# Variants of a minibinder against a ferredoxin reductase

The target was the ferredoxin–NAD(+) reductase component of 3-phenylpropionate dioxygenase from Gammaproteobacteria, possibly a single domain of it.

Target sequence: MVIYGIGISANEQLAREANLDTANGIVIDEACRTCDPAIFAGGDVAITRLDNGALHRCESWENANNQAQIAAAAMLGLPLPLLPPPWFWSDQYSDNLQFIGDMRGDDWLCRGNPETQKAIWFNLQNGVLIGAVTLNQGREIRPIRKWIQSGKTFDAKLLIDENIALKSL

Starting minibinder, 69 residues: SELVTVKLEVQGKKKLLIHESIAEIIYEILKKYFIDYMDDLAKNTEEPTSGKLTFITEKGERTVIEIRN

A model of the two together, with the target as the first chain:
């Protein structure tokens, strides 16, 4: 029996009693389906198993909104909507920071040099791009959004090499 | 945060499990999808149709939307 705090332990116990998979959250697919075809889950109660088998949890407000739309379509048997990853920005004096996708993790890859006020940090999970931060490189957000949305994989060495154009990857 | 169970009863019974912290966002979105689906269903069939969307808190508080066409 696995019990952990923060008010979600009762949810995992209920999920186990209904014979649902758990892994520090109710395991769902990208359509918010549990292993029981009549039961869905979303938000911070759930953890998503991606197509590559990796477990991913995103607890942002924008993710909850996206998951709600996906879950609604799946529960009604409708075509799933194709939704962009969460995206926001901050301007401070002459610097522009843009954030897209999943911001969690400790091991981001950096392309460029923040000391020169131009850099992109990439969040790769098993080679799959799941998030990014741009510093004064906002023009790259558009292709990055498409990559995250499509689940594109990258070789880390190629991604950080500034002699290789991002568009050639 | 408390668990909220969402029951959708249109073509069989389905449940959605969420925490209370996001329940309002989920409610508004699912309500819109449910209403739009029931309206489309009414336009595309001559037979009576019905559906029910229920939000249930752990304390037993219920919010129900029922559509009968």
């Amino acid at each position: 029996m696995v019990i952990y705090g923060i008010g979600i332990s009762a949810n995992e116990q209920l999920a186990r009693e209904a014979n649902l998979d758990t892994a520090n959250g109710i395991v769902i697919d990208e359509a918010c389906r549990t292993c029981d075809p009549a039961i869905f889950a979303g938000g911070d109660v759930a953890i998503t198993r991606l197509d590559n088998g990796a477990l991913h949890r995103c607890e942002s407000w924008e993710n909850a909104n996206n998951q709600a739309q996906i879950a609604a379509a799946a529960m009604l048997g409708l075509p799933l909507p194709l939704l962009p990853p969460p995206w926001f920005w901050s301007d401070q004096y002459s610097d522009n920071l843009q954030f897209i996708g999943d911001m969690r993790g400790d091991d981001w890859l950096c392309r460029g040099n923040p000391e020169t006020q131009k850099a992109i940090w990439f969040n790769l999970q098993n080679g799959v791009l799941i998030g990014a931060v741009t510093l004064n490189q906002g023009r790259e957000i558009r292709p990055i959004r498409k990559w995250i949305q499509s689940g594109k994989t990258f070789d880390a060495k190629l991604l950080i090499d500034e002699n290789i154009a991002l568009k050639s990857l | 945060s408390e668990l909220v169970t969402v029951k959708l009863e249109v073509q069989g019974k389905k449940k959605l499990l969420i925490h209370e912290s996001i329940a309002e966002i989920i409610y508004e979105i699912l309500k819109k999808y449910f209403i739009d689906y029931m309206d489309d269903l009414a336009k595309n069939t001559e037979e009576p149709t019905s559906g029910k969307l229920t939000f249930i808190t752990e304390k037993g508080e219920r919010t129900v939307i029922e559509i009968r066409n």

The site combined a strand, target I39 to G42, with a helical face running from target A64 to L76. The strand offered backbone hydrogen bonds, while the helix presented an alanine-rich surface ending in the larger nonpolar side chains of target M75 and L76.

In the starting design, the binder's second strand paired with the target through the backbones of K15 and L17. Its helix lay against the target helix, and L8 of its first strand met target M75 and L76. Residues belong to the binder unless marked as the target's. All structures and outcomes were computed rather than measured, each effect coming from a comparison of predicted interfaces.

## K15T and E28N

The design combining K15T, in the second strand, with E28N, in the helix, scored above the start. T15 kept the backbone hydrogen bonds to target A38 and F40, and position 28 had no lasting contact as either residue. L17 gained target L14, while K14 lost its hydrogen bond to the backbone of target M75. Threonine's preference for strands may have helped, but neither edit was tested alone. Both were carried forward.

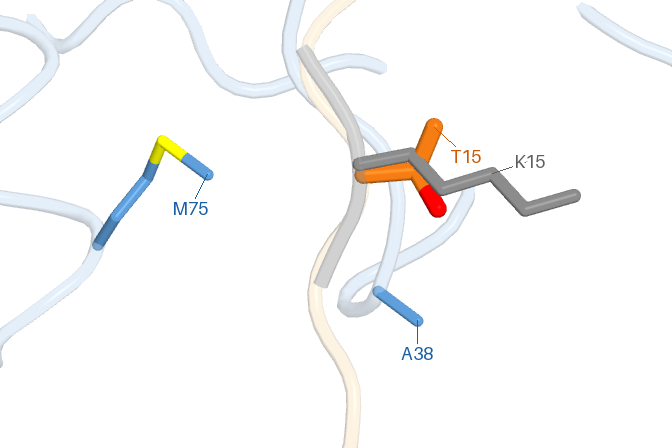
K15T near target A38 and M75, with the old side chain gray, the new one orange and target residues blue. In every panel, a dashed line is a polar contact in that particular model; only those that persist from model to model count as bonds in the text.

## Y33L

Y33L scored about level with the best design so far. From the helix, tyrosine had covered target Q69, A72 and A73, whereas leucine reached only A72. Elsewhere, K14 regained its hydrogen bond and I22 and I29 lost some packing. The ring's broader coverage appeared dispensable, but the edit was not kept.

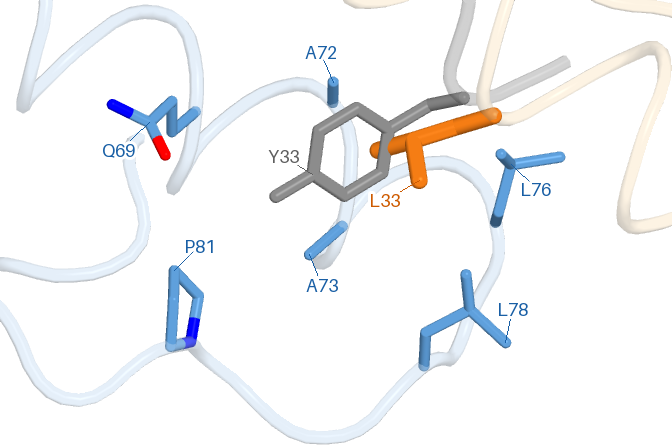
Y33L with target Q69, A72, A73, L76, L78 and P81.

## V6K and I22V

Together, V6K and I22V were strongly disfavored by the calculation. V6, in the first strand, had made no stable target contact, and the loop residue I22 had rested on target A64. The variant could not be placed reliably. Lysine may have disturbed the binder's fold, or valine may have removed useful packing; the pair left this unresolved.

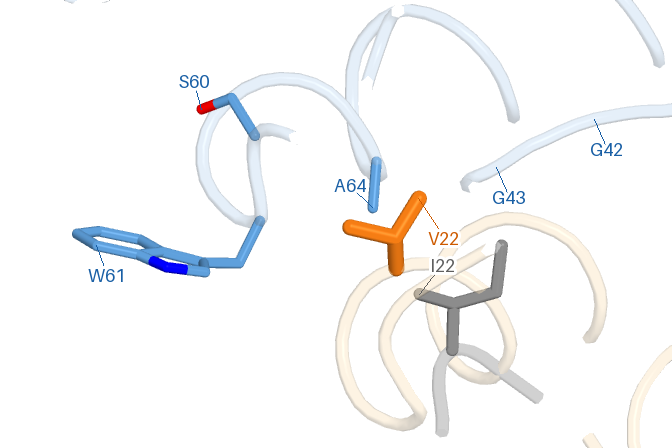
I22V laid onto the earlier pose, near target G42, G43, S60, W61 and A64.

## F34Y

F34Y made the design far less likely to bind, by the model. This helix phenylalanine had only grazed target L76, yet adding a hydroxyl left the binding arrangement uncertain. The ring may have supported the binder's own core, where a polar group would be costly.

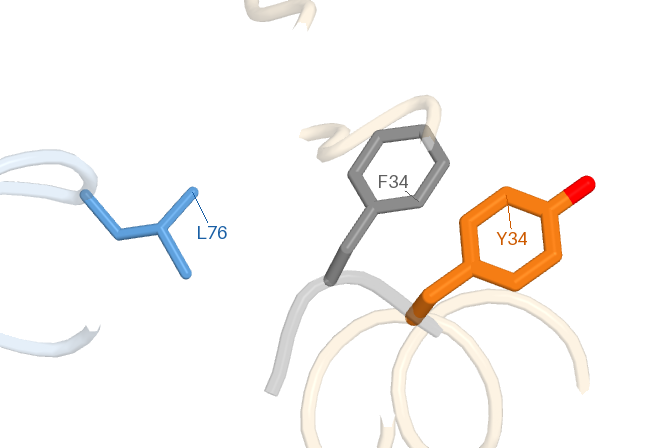
F34Y laid onto the earlier pose, beside target L76.

## I29W and Y37M

The helix edits I29W and Y37M scored below the best design so far. Tryptophan retained isoleucine's packing against target A68 and Q69 and replaced that against N65 with a hydrogen bond. Methionine kept tyrosine's contact with target L78 but lost L76. The binder shifted, and new hydrogen bonds from K14 and Y33 evidently did not offset the cost, which could have come from either edit.

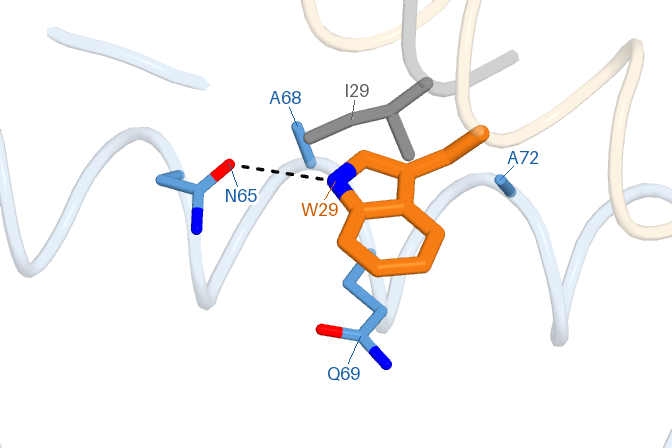
I29W with target N65, A68, Q69 and A72.

## Y37L

The calculation strongly disfavored Y37L. Tyrosine had lain against target L76 and L78 at the end of the target helix, and with leucine no dependable pose emerged. Nonpolar character alone seemed insufficient here, perhaps because spanning those target leucines required the reach of tyrosine's ring.

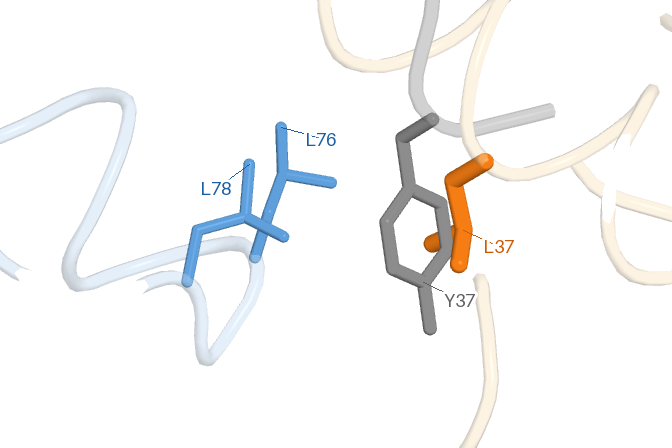
Y37L beside target L76 and L78.

## I26V

I26V was favored by the calculation. Isoleucine had pressed against target A68, which valine, shorter by one carbon, only brushed. Reduced contact did not itself explain the gain, although a smaller side chain may have let the helices fit together with less strain. The edit was carried forward.

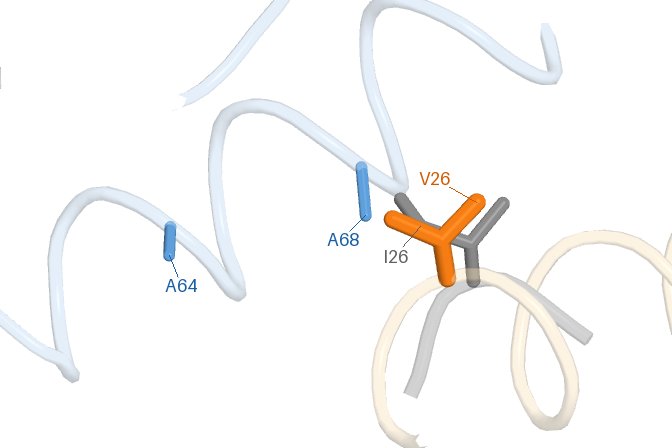
I26V facing target A64 and A68.

## I25L

I25L left the design about as likely to bind, by the model. Isoleucine had by now settled against target N65, and leucine extended that contact to W61 and A64. However, I18 lost target G42, and H19 lost its packing and hydrogen bond with target D44. Gains along the helix may have balanced losses along the strand, and I25 was retained.

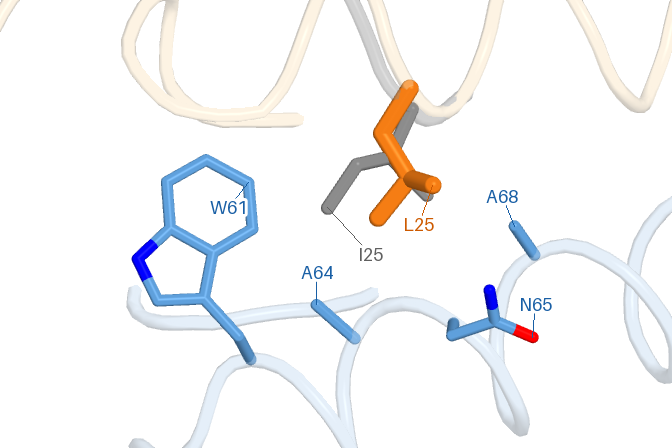
I25L with target W61, A64, N65 and A68.

## L8W

L8W scored far below the best design so far. Tryptophan met target M75 and L76, just as leucine had. L3 and V26 gained packing, but the second strand lost contacts with target L14 and G42 and a hydrogen bond to D44. The bulky indole may have disturbed the seating of that strand without finding new partners of its own.

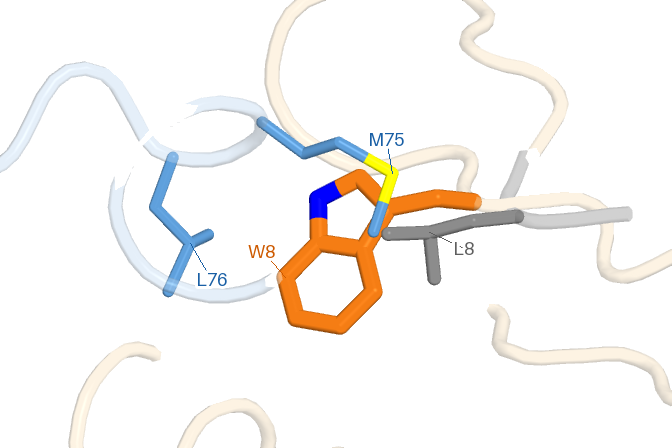
L8W beside target M75 and L76.

## S21G

S21G, at the end of the second strand, made the design more likely to bind, by the model. Serine had skimmed target D44, and glycine just as lightly touched target A64. The larger change was a shift in the binder's position: K14 lost its packing against target A38, F40 and M75, T15 now occupied that patch, and L3 reached target V45.

Relative to the start, the strand pairing had slipped by one residue, with L16 and I18 making the backbone bonds once made by positions 15 and 17. Glycine's backbone freedom may have permitted this register. The edit was carried forward.

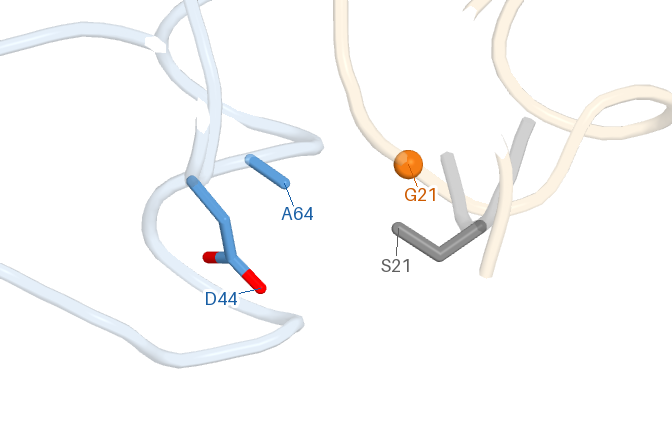
S21G near target D44 and A64.

## I25Q and I29S

The calculation disfavored the combination of I25Q and I29S. Glutamine lay against target A64 and N65, where isoleucine had only grazed N65, and serine still met target A68 and Q69. The binder moved, with K14 replacing T15 against target F40. Polar side chains may have suited this alanine-rich face poorly, though their separate effects were unknown.

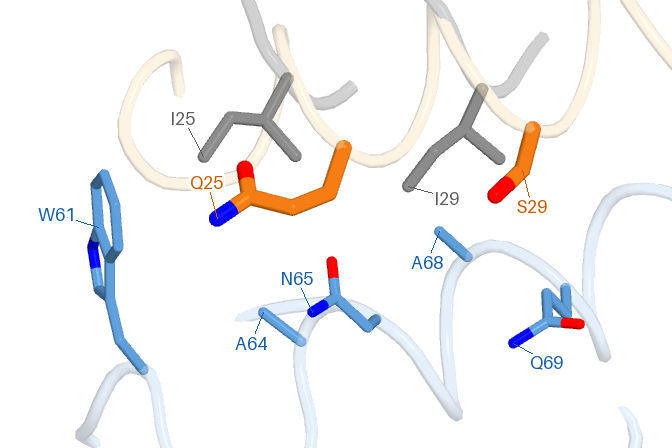
I25Q and I29S with target W61, A64, N65, A68 and Q69.

## I29L

I29L scored below the best design so far. Leucine kept target Q69 but exchanged A68 for N65, while H19 gained packing against target A64. Since the two isomers are similarly hydrophobic, the result suggested a preference for isoleucine's shape, consistent with the earlier designs containing tryptophan or serine here.

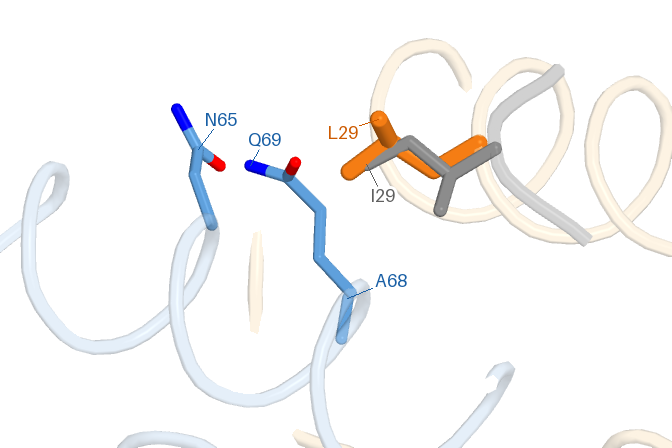
I29L with target N65, A68 and Q69.

## T5V

With T5V, in the first strand, the design was less likely to bind, by the model. Neither residue held a persistent target contact. Nevertheless, the binder shifted: L3 left target V45, and K14 took over from T15 against target A38 and F40. The effect was presumably indirect, as no contact at position 5 explained it.

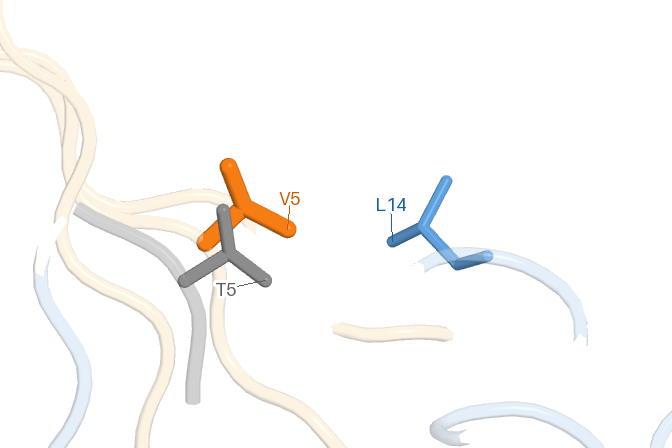
T5V shown with target L14.

## H19F and Y37H

H19F with Y37H was heavily disfavored by the calculation. H19 had hydrogen-bonded to the backbones of target G42 and A64 and nestled against G42, Q67 and A68. Phenylalanine, whose ring cannot make those bonds, kept only target A68. At position 37, histidine gave up target L76 and L78 for a glancing contact with D95. The binder also moved, and E20 lost its hydrogen bond to target V45. Either edit could have accounted for the decline.

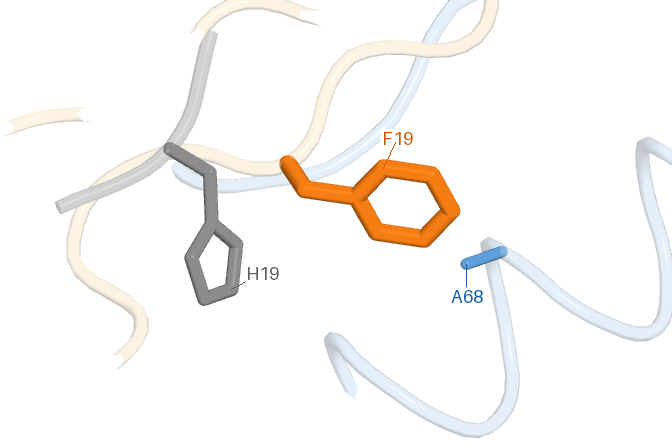
H19F beside target A68, with the old binder laid onto the new pose.

## L16F

L16F was neither favored nor disfavored by the calculation. Phenylalanine lost leucine's packing against target I39 but preserved the backbone hydrogen bonds to target A38 and F40. In this register, the position seemed to contribute chiefly through its main chain. Leucine stayed.

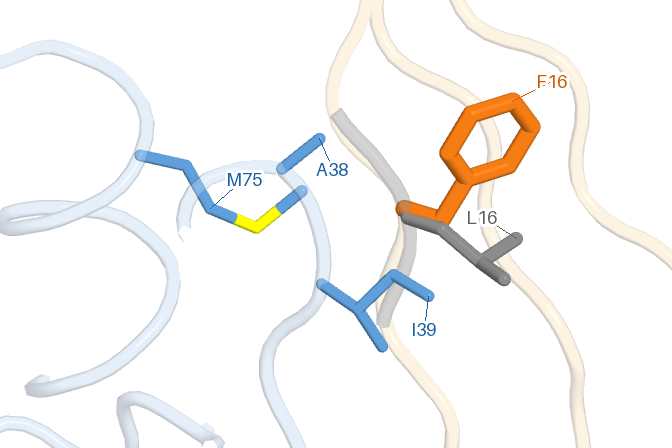
L16F with target A38, I39 and M75.

## F34I

F34I scored far below the best design so far. Both residues made only marginal contact with target L76, but the binder shifted. V10 and K14 gained packing, while T15 lost target A38 and F40, and L16 lost its backbone bond to target A38. As with F34Y, a plausible cause was altered packing within the binder.

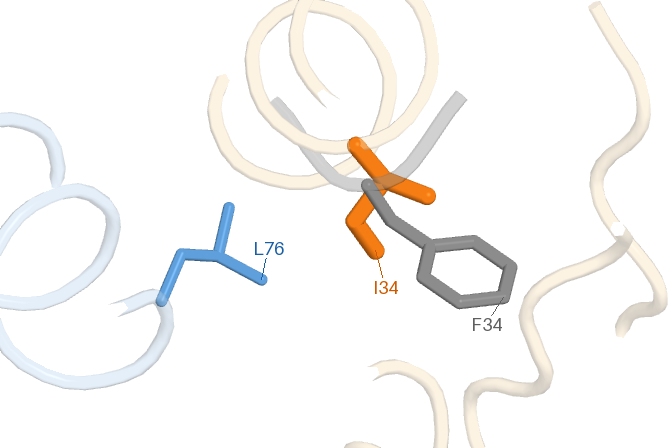
F34I beside target L76.

## Y33E

Y33E scored about the same as the best design so far. Glutamate retained target A72 and gave up Q69 and A73, as leucine had. H19 gained packing against target A64, and L3 lost target V45. The position appeared to tolerate even a charge, but the edit was not adopted.

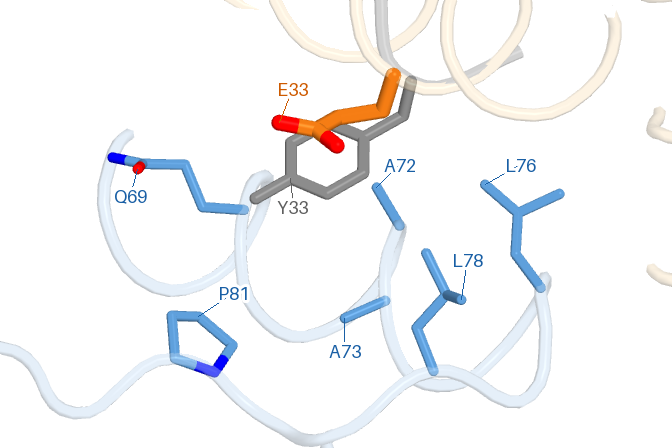
Y33E with target Q69, A72, A73, L76, L78 and P81.

## The design with K15T, S21G, I26V and E28N

The best design overall carried K15T, S21G, I26V and E28N. It scored far above the start, and its interface was predicted with confidence.

Final sequence: SELVTVKLEVQGKKTLLIHEGIAEIVYNILKKYFIDYMDDLAKNTEEPTSGKLTFITEKGERTVIEIRN

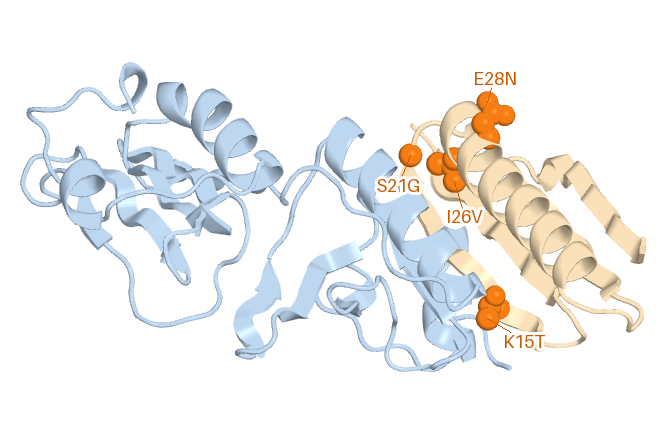
The final complex, with the target pale blue, the binder pale orange and side chains differing from the start as orange spheres.

## What this target wants from a binder

The predictions favored a binder strand paired along target A38 to D44 through the backbones of L16, I18 and E20. In that arrangement, T15 and the nonpolar L17 covered target F40 and M75, and H19 supplied a ring able to hydrogen-bond to the target backbone. Glycine was preferred to serine at position 21.

Against the target helix, they favored closely fitted side chains: leucine at 8, the smaller valine at 26, isoleucine at 29 and tyrosine at 37, with L30 resting on target A72. Phenylalanine was preferred at 34 despite its minimal contact. Positions 16 and 33 tolerated the replacements tried, and 25 accepted leucine.

By the model, the changes to avoid were tryptophan at 8, leucine at 29 or 37, tyrosine or isoleucine at 34, and valine at 5. Lysine at 6, phenylalanine at 19, valine at 22 and polar residues at 25 and 29 were suspect only as members of disfavored pairs.